# Reading an antibody interface on a RelE/ParE family toxin, one substitution at a time

The target is a type II toxin-antitoxin system RelE/ParE family toxin from an unclassified Candidatus Omnitrophota bacterium.

Target sequence: MSYDIRYPTPRLKKYFDEFLQKSILHKNQRKKIVDEVDALRSTPRPFHKKGFTEIKPPMPASYHLAEYRLRIGDYRVLYNVDDKQKIVWILDIRIRAEKTYK

Starting antibody, heavy-chain and light-chain variable domains: VH: EVQLVESGGGLVKPGGSLRLSCAASGFTLSSSWMNWVRQAPGKGLEWVGRINSVSYGLPTDYAAPVKGRFTISRDDSKNTLYLQMNSLKSEDTAVYYCTTVGMSDDETTLLSYWGQGTLVTVSS VL: QSVLTQPPSVSGAPGQRVTISCTGSSSYILIPPPGYWYQQLPGTAPKLIIYGSNNRASGVPDRFSASKSGPSASLAITGLQAEDEADYYCQSYYNHGDVSTVFGTGTKVTVL

Backbone model:
């Protein structure tokens, strides 16, 4: 059973695609993020993965509070899951990096 | 401590313009979306529009009744949100609130902030 | 256009339980979780009481809770008190190319 990956707006999807291209110089790192996000189609809550977290309480993301986080190297993907409609909503892709400086 | 304060409301004739301000103190706006919400006298809450953070390029979204007439902007250096209202109609008469959410410094608590509201009256 | 429909009013005696439904229109697409609830006391700005699926905001007593079933959400107030007399709004997001915020139609709670 497969979930659909959706973004709140086409503008936000474009922003995330550009963020991945500009912030990650190596094709292997970009591909890993894309592949891990795509894997959410079959496993929306990969509880066996070390980088997976259910966020309690939910935290602010681009347009909504995010309930889930998937860490991929220095990056975090914030998302929600709609089991009834079979949708994974990608709400943010962030760099973890040094939090206070920048 | 943490406050949102709206200002700039008043009486204006139909077709006129008005600019509302929302000054934030006690926290920094830079990483949060900000909303304008209005409430006509005796009526329910109605979303007006939103501006997201500078990190997303400050995208805006507007409710259909105000699209093309209202513009939301923010100045993070002044910690202030703006609502420029043009071509005002009697239907725009309402108390206007700015509102946002954030997290506590330790990221354990959601914090919700609303201003006290500023009244805009559009009348001949 | 998408609407979150609430009953116009509900009432209960002190100590009773009341519930407020919040139901989305057909063909509406919500970005989960659709669980924001606000209380508005007379003459004041709205105050967030519930967010996410069932997280109470700071200072909100545990007699307030929320649940979700499909496109519908419900706020429950147990042990009803006079101070609970207020207007209550649900809120969610509607996604149809752009992201709109949608408030429910509002429910007045009267304490008898």
């Amino acid at each position: 059973m497969s979930y659909d990956i959706r973004y709140p707006t086409p503008r936000l999807k474009k922003y995330f695609d550009e963020f991945l291209q500009k912030s990650i110089l190596h094709k292997n790192q970009r591909k890993k993020i894309v592949d891990e996000v795509d894997a959410l189609r079959s496993t929306p809550r990969p509880f066996h993965k070390k980088g997976f977290t259910e966020i309690k309480p939910p935290m602010p993301a681009s347009y909504h509070l995010a309930e889930y986080r998937l860490r991929i190297g220095d990056y975090r993907v914030l998302y929600n899951v709609d089991d009834k409609q079979k949708i994974v909503w990608i709400l943010d892709i962030r760099i973890r990096a040094e939090k206070t400086y920048k | 401590e943490v406050q949102l304060v709206e200002s700039g409301g008043g009486l204006v004739k139909p077709g006129g313009s008005l600019r509302l301000s929302c000054a934030a103190s006690g926290f920094t706006l830079s990483s949060s979306w900000m909303n304008w919400v209005r409430q006509a006298p005796g009526k329910g809450l109605e979303w007006v529009g939103r501006i997201n953070s500078v990190s997303y390029g400050l995208p805006t979204d507007y409710a259909a009744p105000v699209k093309g007439r209202f513009t939301i902007s923010r100045d993070d250096s002044k910690n202030t949100l703006y609502l420029q209202m043009n071509s005002l109609k009697s239907e725009d008469t309402a108390v206007y609130y700015c509102t946002t959410v954030g997290m506590s410094d330790d990221e354990t608590t959601l914090l919700s902030y609303w201003g006290q509201g500023t009244l805009v009256t559009v009348s001949s | 256009q998408s609407v979150l429909t609430q009953p116009p009013s509900v009432s209960g005696a002190p100590g009773q339980r009341v519930t407020i439904s919040c139901t989305g229109s057909s063909s509406y697409i919500l970005i989960p979780p659709p669980g924001y609830w606000y209380q508005q006391l007379p003459g004041t700005a709205p105050k967030l009481i519930i967010y996410g699926s069932n997280n109470r905001a700071s200072g909100v007593p545990d007699r307030f809770s929320a649940s979700k079933s499909g496109p519908s959400a419900s706020l429950a107030i147990t042990g009803l008190q006079a101070e609970d007399e207020a207007d209550y709004y649900c809120q969610s997001y509607y996604n149809h190319g752009d992201v709109s915020t949608v408030f429910g139609t509002g429910t007045k709670v009267t304490v008898l």

Every structure and every effect on binding described here comes from computation, not from a laboratory measurement. Residues are numbered sequentially along each chain, not by an antibody numbering scheme.

## The heavy-chain third loop, near P60

Is the heavy-chain V101→Y variant worse at binding the target than the template, here the starting antibody? Yes, it is predicted to be worse, so the template stays. V101 sits in the third heavy-chain loop (CDR-H3) and only grazes the target's P60. The model can't place Y101 with any certainty. Perhaps the larger aromatic side chain finds no settled spot here.

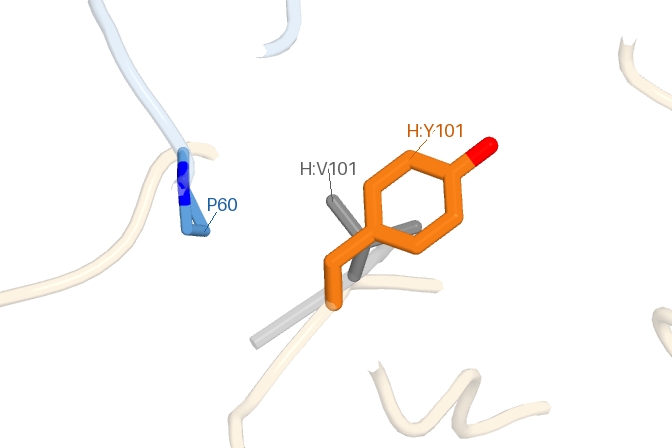
Heavy-chain V101→Y beside the target's P60, with the old side chain in gray, the new one in orange and the target in blue. Here and below, any dashes link polar atoms that lie close in one sampled model; a bond that most other predictions lack is treated as absent in the text.

## The light-chain second loop and its neighbors, near K56, P57 and P58

Real talk: is light-chain S53→K + N55→Y bad news for binding? No, good news: predicted binding rises, and this pair becomes the new template. Both positions are in the second light-chain loop (CDR-L2), where S53 and N55 make only slight contact with the target. K53 now forms a salt bridge with the target's E67, a match of opposite charges, while Y55 lays an aromatic ring against K56, P57 and P58. Both changes look helpful, but the pair doesn't show how much each contributes.

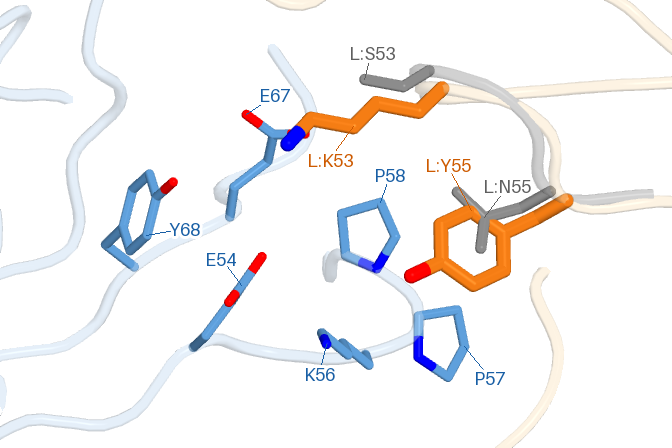
Light-chain S53→K and N55→Y, with the target's E54, K56, P57, P58, E67 and Y68.

Does heavy-chain L111→N + light-chain P33→F give this binder better affinity for the target than the template has? No, about equal affinity is predicted, and the template stays. L111, in CDR-H3, has no steady target contact before or after. P33, in the first light-chain loop (CDR-L1), packs against the target's E67, and F33 does not. The K53 salt bridge to E67 also disappears. The contacts show losses without an obvious compensation, so they don't explain the tie.

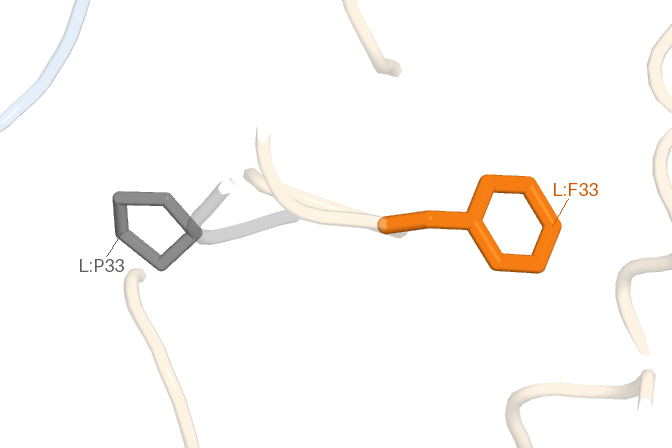
Light-chain P33→F, with the old binder laid onto the new pose; no target residue is close enough to be drawn.

How would you tag the heavy-chain L110→V + light-chain L30→V variant: better, worse or tie? Worse, by prediction, so it is not kept. In CDR-H3, L110 packs on the target's P60 and L65, whereas the shorter V110 reaches only L65. In CDR-L1, L30 brushes D82 and V30 brushes Q85 instead. The K53 salt bridge is lost too. Less greasy bulk is a plausible reason, though the pair can't say at which position it matters.

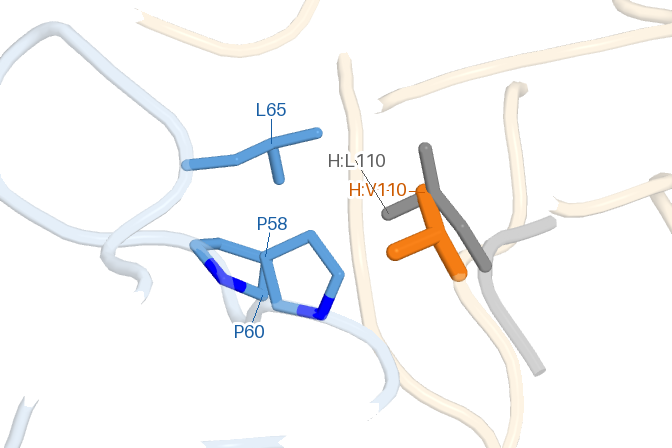
Heavy-chain L110→V, with the target's P58, P60 and L65.

What is the likely consequence of heavy-chain T109→S + light-chain Y55→N for target engagement? Probably weaker engagement, and the template stands. T109, in CDR-H3, merely touches the target's P57, and S109 does the same. Y55 gives up its packing on K56, P57 and P58 for N55's faint contact with the two prolines, and K53 loses E67. The missing aromatic ring is the likelier cause, but the two substitutions were made together.

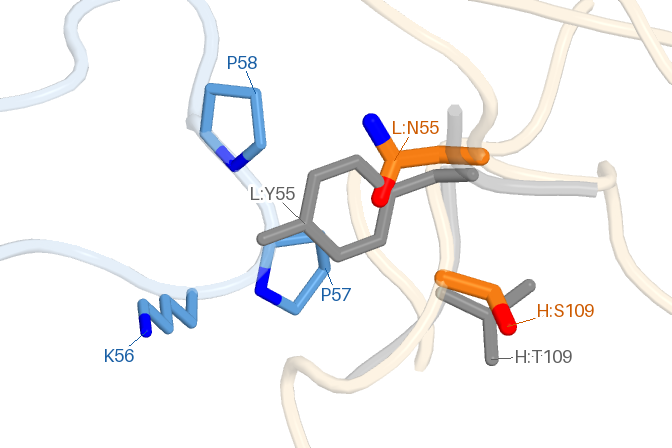
Light-chain Y55→N and heavy-chain T109→S, with the target's K56, P57 and P58.

Is the light-chain Y51→R variant worse at binding the target than the template? Yes, it is predicted to be worse, and it is dropped. Y51 is a framework residue beside CDR-L2 that packs on the target's P57, P58 and L65. R51 still packs on P57 and L65, and its side chain hydrogen-bonds to the backbone of P58. Elsewhere, heavy-chain E107 gains a salt bridge with the target's R76, but heavy-chain N52 and light-chain Y93 lose hydrogen bonds to the backbones of S62 and Y63, and heavy-chain L110 loses L65. A charged side chain probably suits this largely nonpolar patch less well than an aromatic one.

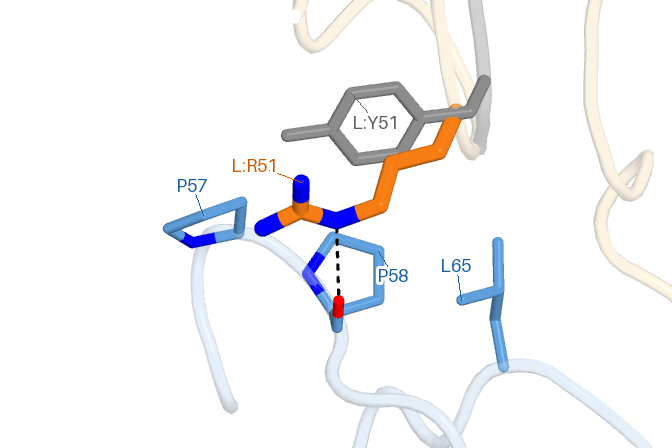
Light-chain Y51→R, with the target's P57, P58 and L65.

Is light-chain Y55→L bad news for binding? Yes, predicted binding suffers badly, so Y55 remains. L55 packs only on the target's P57, having lost K56 and P58. Light-chain Y51 also loses P58, and K53 loses its salt bridge with E67, while heavy-chain W33 gains packing on H64. This variant changes a single position, so the large drop belongs to it. Leucine is greasy but has no aromatic ring, which suggests that being hydrophobic is not enough here.

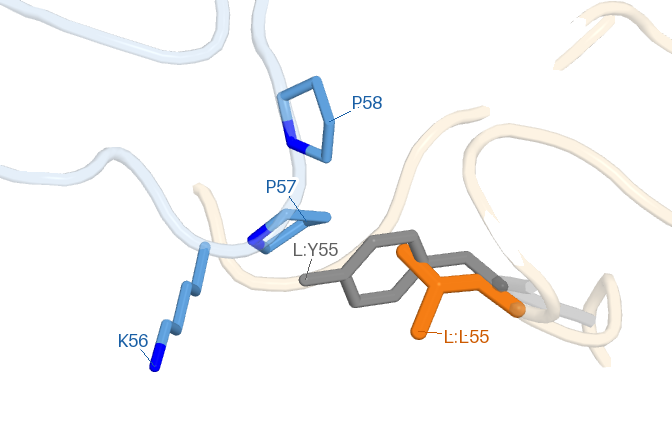
Light-chain Y55→L, with the target's K56, P57 and P58.

## The light-chain first loop, near H64, N80 and D82

Does light-chain P33→F, now on its own, give this binder better affinity for the target than the template has? Yes, better affinity is predicted, and F33 joins the template. As before, F33 has no steady contact with the target. Neighboring L30 gains packing on W89, yet the K53 salt bridge to E67, light-chain Y93's hydrogen bond to the backbone of Y63 and heavy-chain Y56's packing on F16 all go. An indirect effect on the loop is possible, but the contacts don't really account for the gain. Since P33→F with L111→N only tied, L111→N may have cost something there.

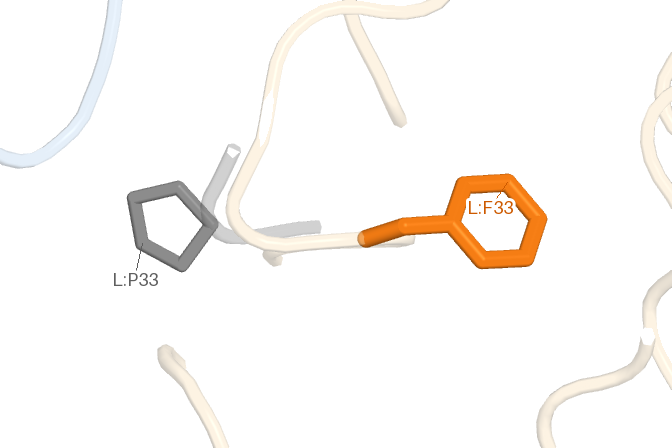
Light-chain P33→F alone, with the old binder laid onto the new pose; no target residue is close enough to be drawn.

Better, worse or tie: which tag fits light-chain I31→S + Y94→D? Worse, the model predicts, and the template holds. In CDR-L1, I31 makes a backbone hydrogen bond to the target's N80 and packs on N80, V81 and D82. S31 just grazes D82. Y94, in the third light-chain loop (CDR-L3), has no steady target contact, and neither does D94. Serine's small, polar side chain offers less to pack with, though D94 could also share the blame.

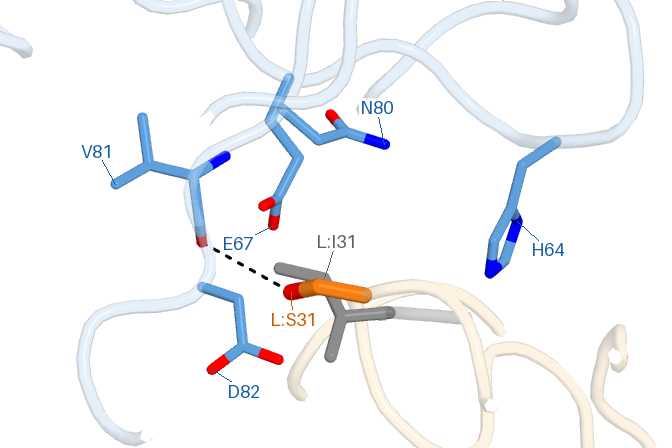
Light-chain I31→S, with the target's H64, E67, N80, V81 and D82.

What should heavy-chain W33→L + light-chain P34→L do to target engagement? Probably weaken it, so neither is carried forward. W33, in the first heavy-chain loop (CDR-H1), packs on the target's S62, and L33 hardly reaches it. L34, in CDR-L1, packs on E67, where P34 only brushed H64. Around it, I31 trades its N80 hydrogen bond and its packing on V81 and D82 for packing on H64 and W89, and P32 gains D82. Losing the broad indole ring is a plausible cost, but the shift in CDR-L1 may matter as well.

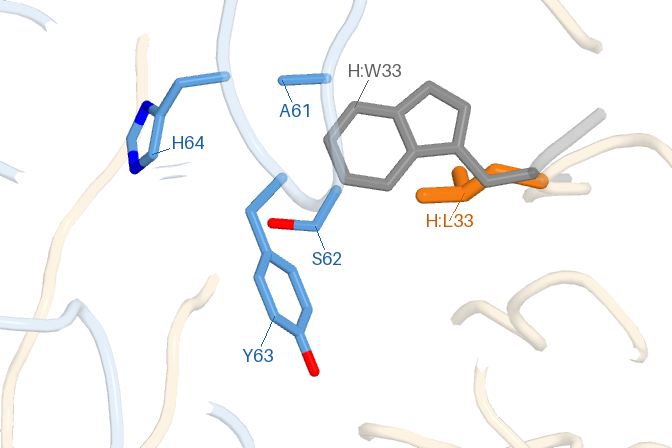
Heavy-chain W33→L, with the target's A61, S62, Y63 and H64.

Is the light-chain P32→T + Y55→W variant worse at binding the target than the template? Yes, it is predicted to be worse, and the template is unchanged. P32 makes a backbone hydrogen bond to the target's H64 and packs on H64 and E67. T32 keeps only light touches on H64, L65 and N80, and I31 loses its hydrogen bond to N80 and its packing on N80 and V81. W55, another aromatic, still packs on K56, P57 and P58. The visible damage is therefore in CDR-L1, though W55 isn't cleared.

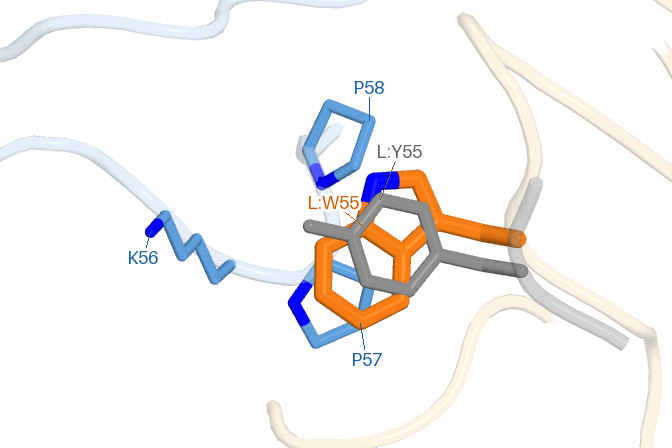
Light-chain Y55→W, with the target's K56, P57 and P58.

Is heavy-chain W33→L + light-chain I31→S bad news for binding? Yes, binding is predicted to suffer, and both original residues stay. L33 barely meets the target's S62 and Y63. S31 keeps the backbone hydrogen bond to N80 but loses the packing on N80, V81 and D82. Light-chain Y93 regains its hydrogen bond to the backbone of Y63, evidently without making up the difference. Both substitutions remove hydrophobic bulk, and the result can't be divided between them.

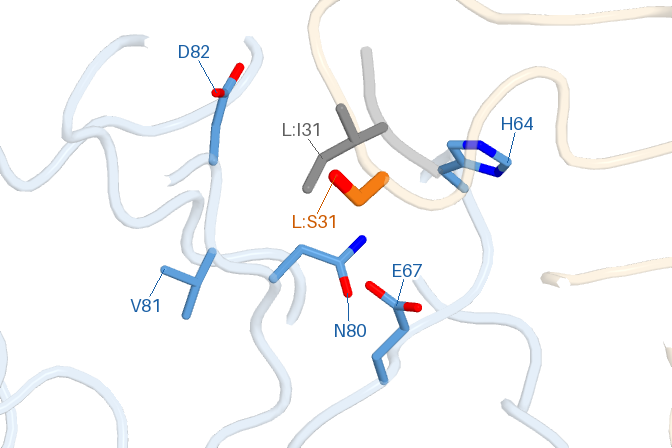
Light-chain I31→S in the pair with W33→L, with the target's H64, E67, N80, V81 and D82.

## The heavy-chain second loop and its surroundings, near Y15 and R94

Does heavy-chain Y56→I + T108→L give this binder better affinity for the target than the template has? No, far poorer affinity is predicted, so the template stays. Y56, in the second heavy-chain loop (CDR-H2), packs on the target's Y15, and so does I56. T108, in CDR-H3, grazes P57 either way. Light-chain Y93 gains a hydrogen bond to the backbone of Y63, but I31 loses packing on N80, and P32 loses its hydrogen bond to H64 and its packing there. Isoleucine lacks tyrosine's ring and hydroxyl, a likely handicap, but one the pair can't isolate.

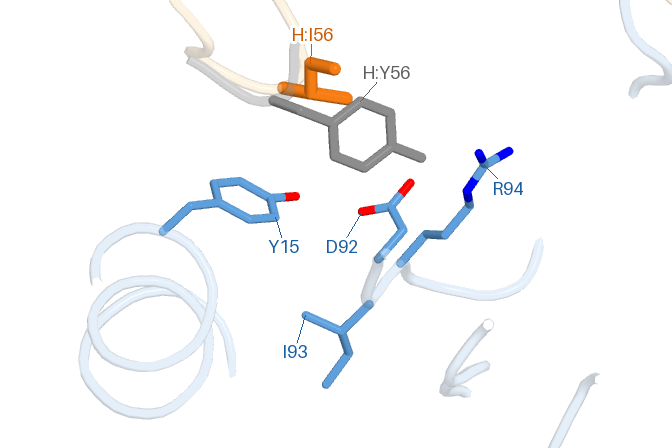
Heavy-chain Y56→I, with the target's Y15, D92, I93 and R94.

What tag suits heavy-chain L58→I + light-chain Y55→I: better, worse or tie? Worse, and by a wide margin in the prediction; the template survives. L58, in CDR-H2, has no steady target contact, and I58 only brushes R11. I55 still packs on P57 and P58 but loses K56. In CDR-L1, L30 loses W89, and I31 loses V81 and D82. Replacing the ring with an aliphatic side chain is a reasonable suspect, with L58→I not ruled out.

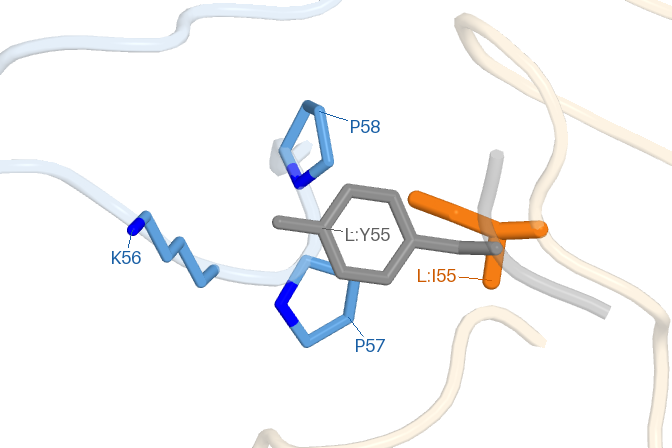
Light-chain Y55→I, with the target's K56, P57 and P58.

What might heavy-chain S55→R + light-chain V99→P do for target engagement? Probably strengthen it, and the pair enters the template. In CDR-H2, R55 keeps the backbone hydrogen bond to the target's Y15 but sits near R94, a like charge that should be unfavorable. In CDR-L3, V99 packs on P8 and Y63, and P99 packs on T9 and Y63. Heavy-chain G57 gains a backbone hydrogen bond to R11, which may help. The separate contributions remain unknown.

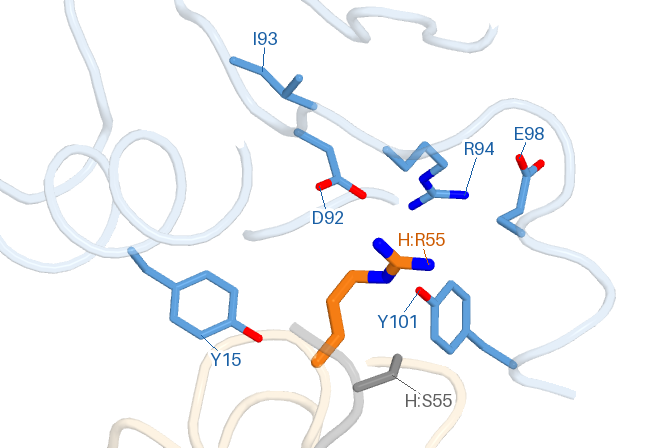
Heavy-chain S55→R, with the target's Y15, D92, I93, R94, E98 and Y101.

Is the light-chain Y94→D variant worse at binding the target than the template? Yes, it is predicted to be worse, and Y94 stays. Neither residue has steady contact with the target. Heavy-chain W33 loses packing on Y63, and G57 loses its hydrogen bond to R11. Trading a neutral aromatic for a negative charge may disturb the surroundings, but the contacts don't show how.

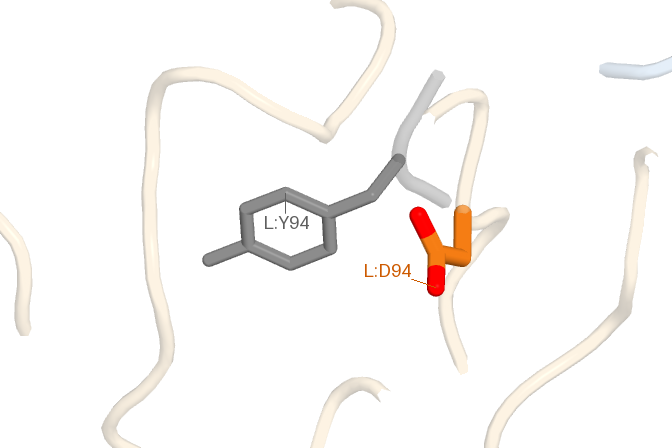
Light-chain Y94→D; no target residue is close enough to be drawn.

Is heavy-chain R55→W bad news for binding? Yes, predicted binding suffers, so R55 is kept. On paper, W55 looks attractive: it keeps the backbone hydrogen bond to the target's Y15, packs on F19 and R94, and removes the like-charge approach to R94. Heavy-chain Y56 even gains a hydrogen bond to R94. The contacts don't explain the decline, a reminder that more contacts need not mean a better prediction.

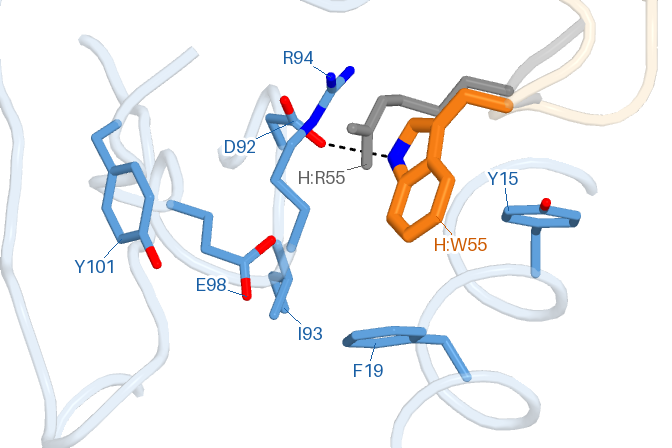
Heavy-chain R55→W, with the target's Y15, F19, D92, I93, R94, E98 and Y101.

Does light-chain P34→L + Y94→D give this binder better affinity for the target than the template has? No, far poorer affinity is predicted, and the template is unchanged. L34 packs on the target's H64 and L65, where P34 only brushed H64. D94 again has no steady contact. Meanwhile G57 loses its hydrogen bond to R11, and I31 loses its hydrogen bond to N80 and its packing there. Y94→D alone was predicted to be worse, though not by so much, so P34→L may add harm despite its new packing.

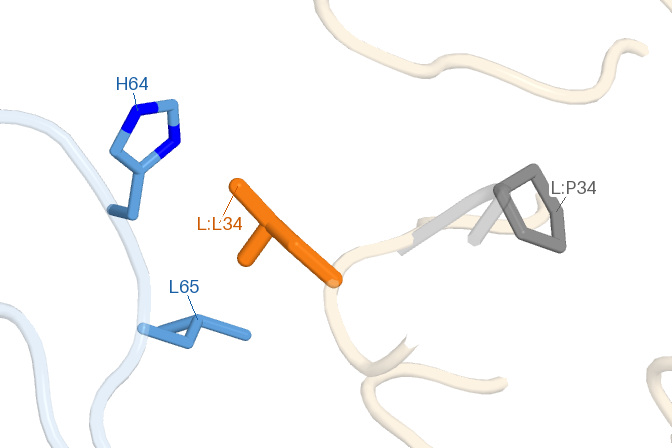
Light-chain P34→L, with the old binder laid onto the new pose and the target's H64 and L65 drawn.

## What this target wants from a binder

The best design carries heavy-chain S55→R and light-chain P33→F, S53→K, N55→Y and V99→P. It is predicted to bind far better than the starting antibody.

Final antibody, heavy-chain and light-chain variable domains: VH: EVQLVESGGGLVKPGGSLRLSCAASGFTLSSSWMNWVRQAPGKGLEWVGRINSVRYGLPTDYAAPVKGRFTISRDDSKNTLYLQMNSLKSEDTAVYYCTTVGMSDDETTLLSYWGQGTLVTVSS VL: QSVLTQPPSVSGAPGQRVTISCTGSSSYILIPFPGYWYQQLPGTAPKLIIYGKNYRASGVPDRFSASKSGPSASLAITGLQAEDEADYYCQSYYNHGDPSTVFGTGTKVTVL

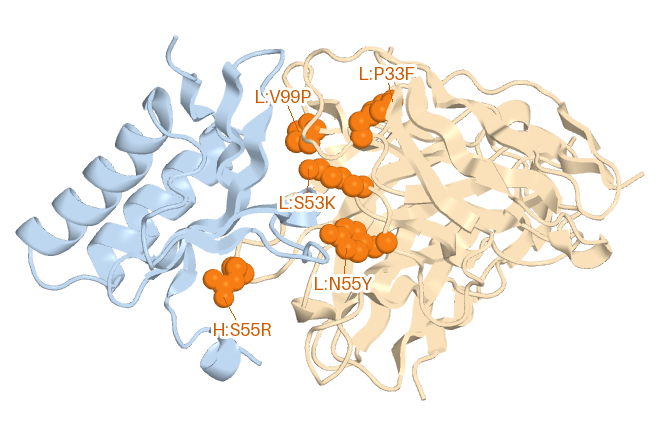
The whole final complex, with the target in pale blue, the binder in pale orange and the side chains that differ from the start as orange spheres.

The predictions favor an aromatic residue at light-chain 55, against the target's K56, P57 and P58. Tyrosine is the best choice tried: leucine alone is far worse, asparagine and isoleucine lose in pairs, and tryptophan keeps the contacts but also loses in a pair. Next to it, light-chain Y51 is favored over arginine.

Around P60 and L65, the predictions favor a compact V101 over tyrosine and, less certainly, a full-length leucine at heavy-chain 110. Heavy-chain W33 and Y56 probably deserve their large aromatic side chains, but their replacements were only tried in pairs.

In the first light-chain loop, hydrophobic I31 and P32 appear to suit the stretch from H64 to D82, again on paired evidence. F33 is favored without a clear contact to explain it, and P34 is best left alone, with some doubt. Y94 should not become aspartate, even though it doesn't steadily touch the target.

Arginine beats tryptophan at heavy-chain 55, despite the nearby R94, but its advantage over serine is tangled up with V99→P. The value of K53 is also uncertain, because its salt bridge to E67 is absent from the final predicted interface. The broad advice is to keep aromatic and hydrophobic side chains against the prolines and L65, avoid trimming them, and treat an added contact as a hint rather than proof.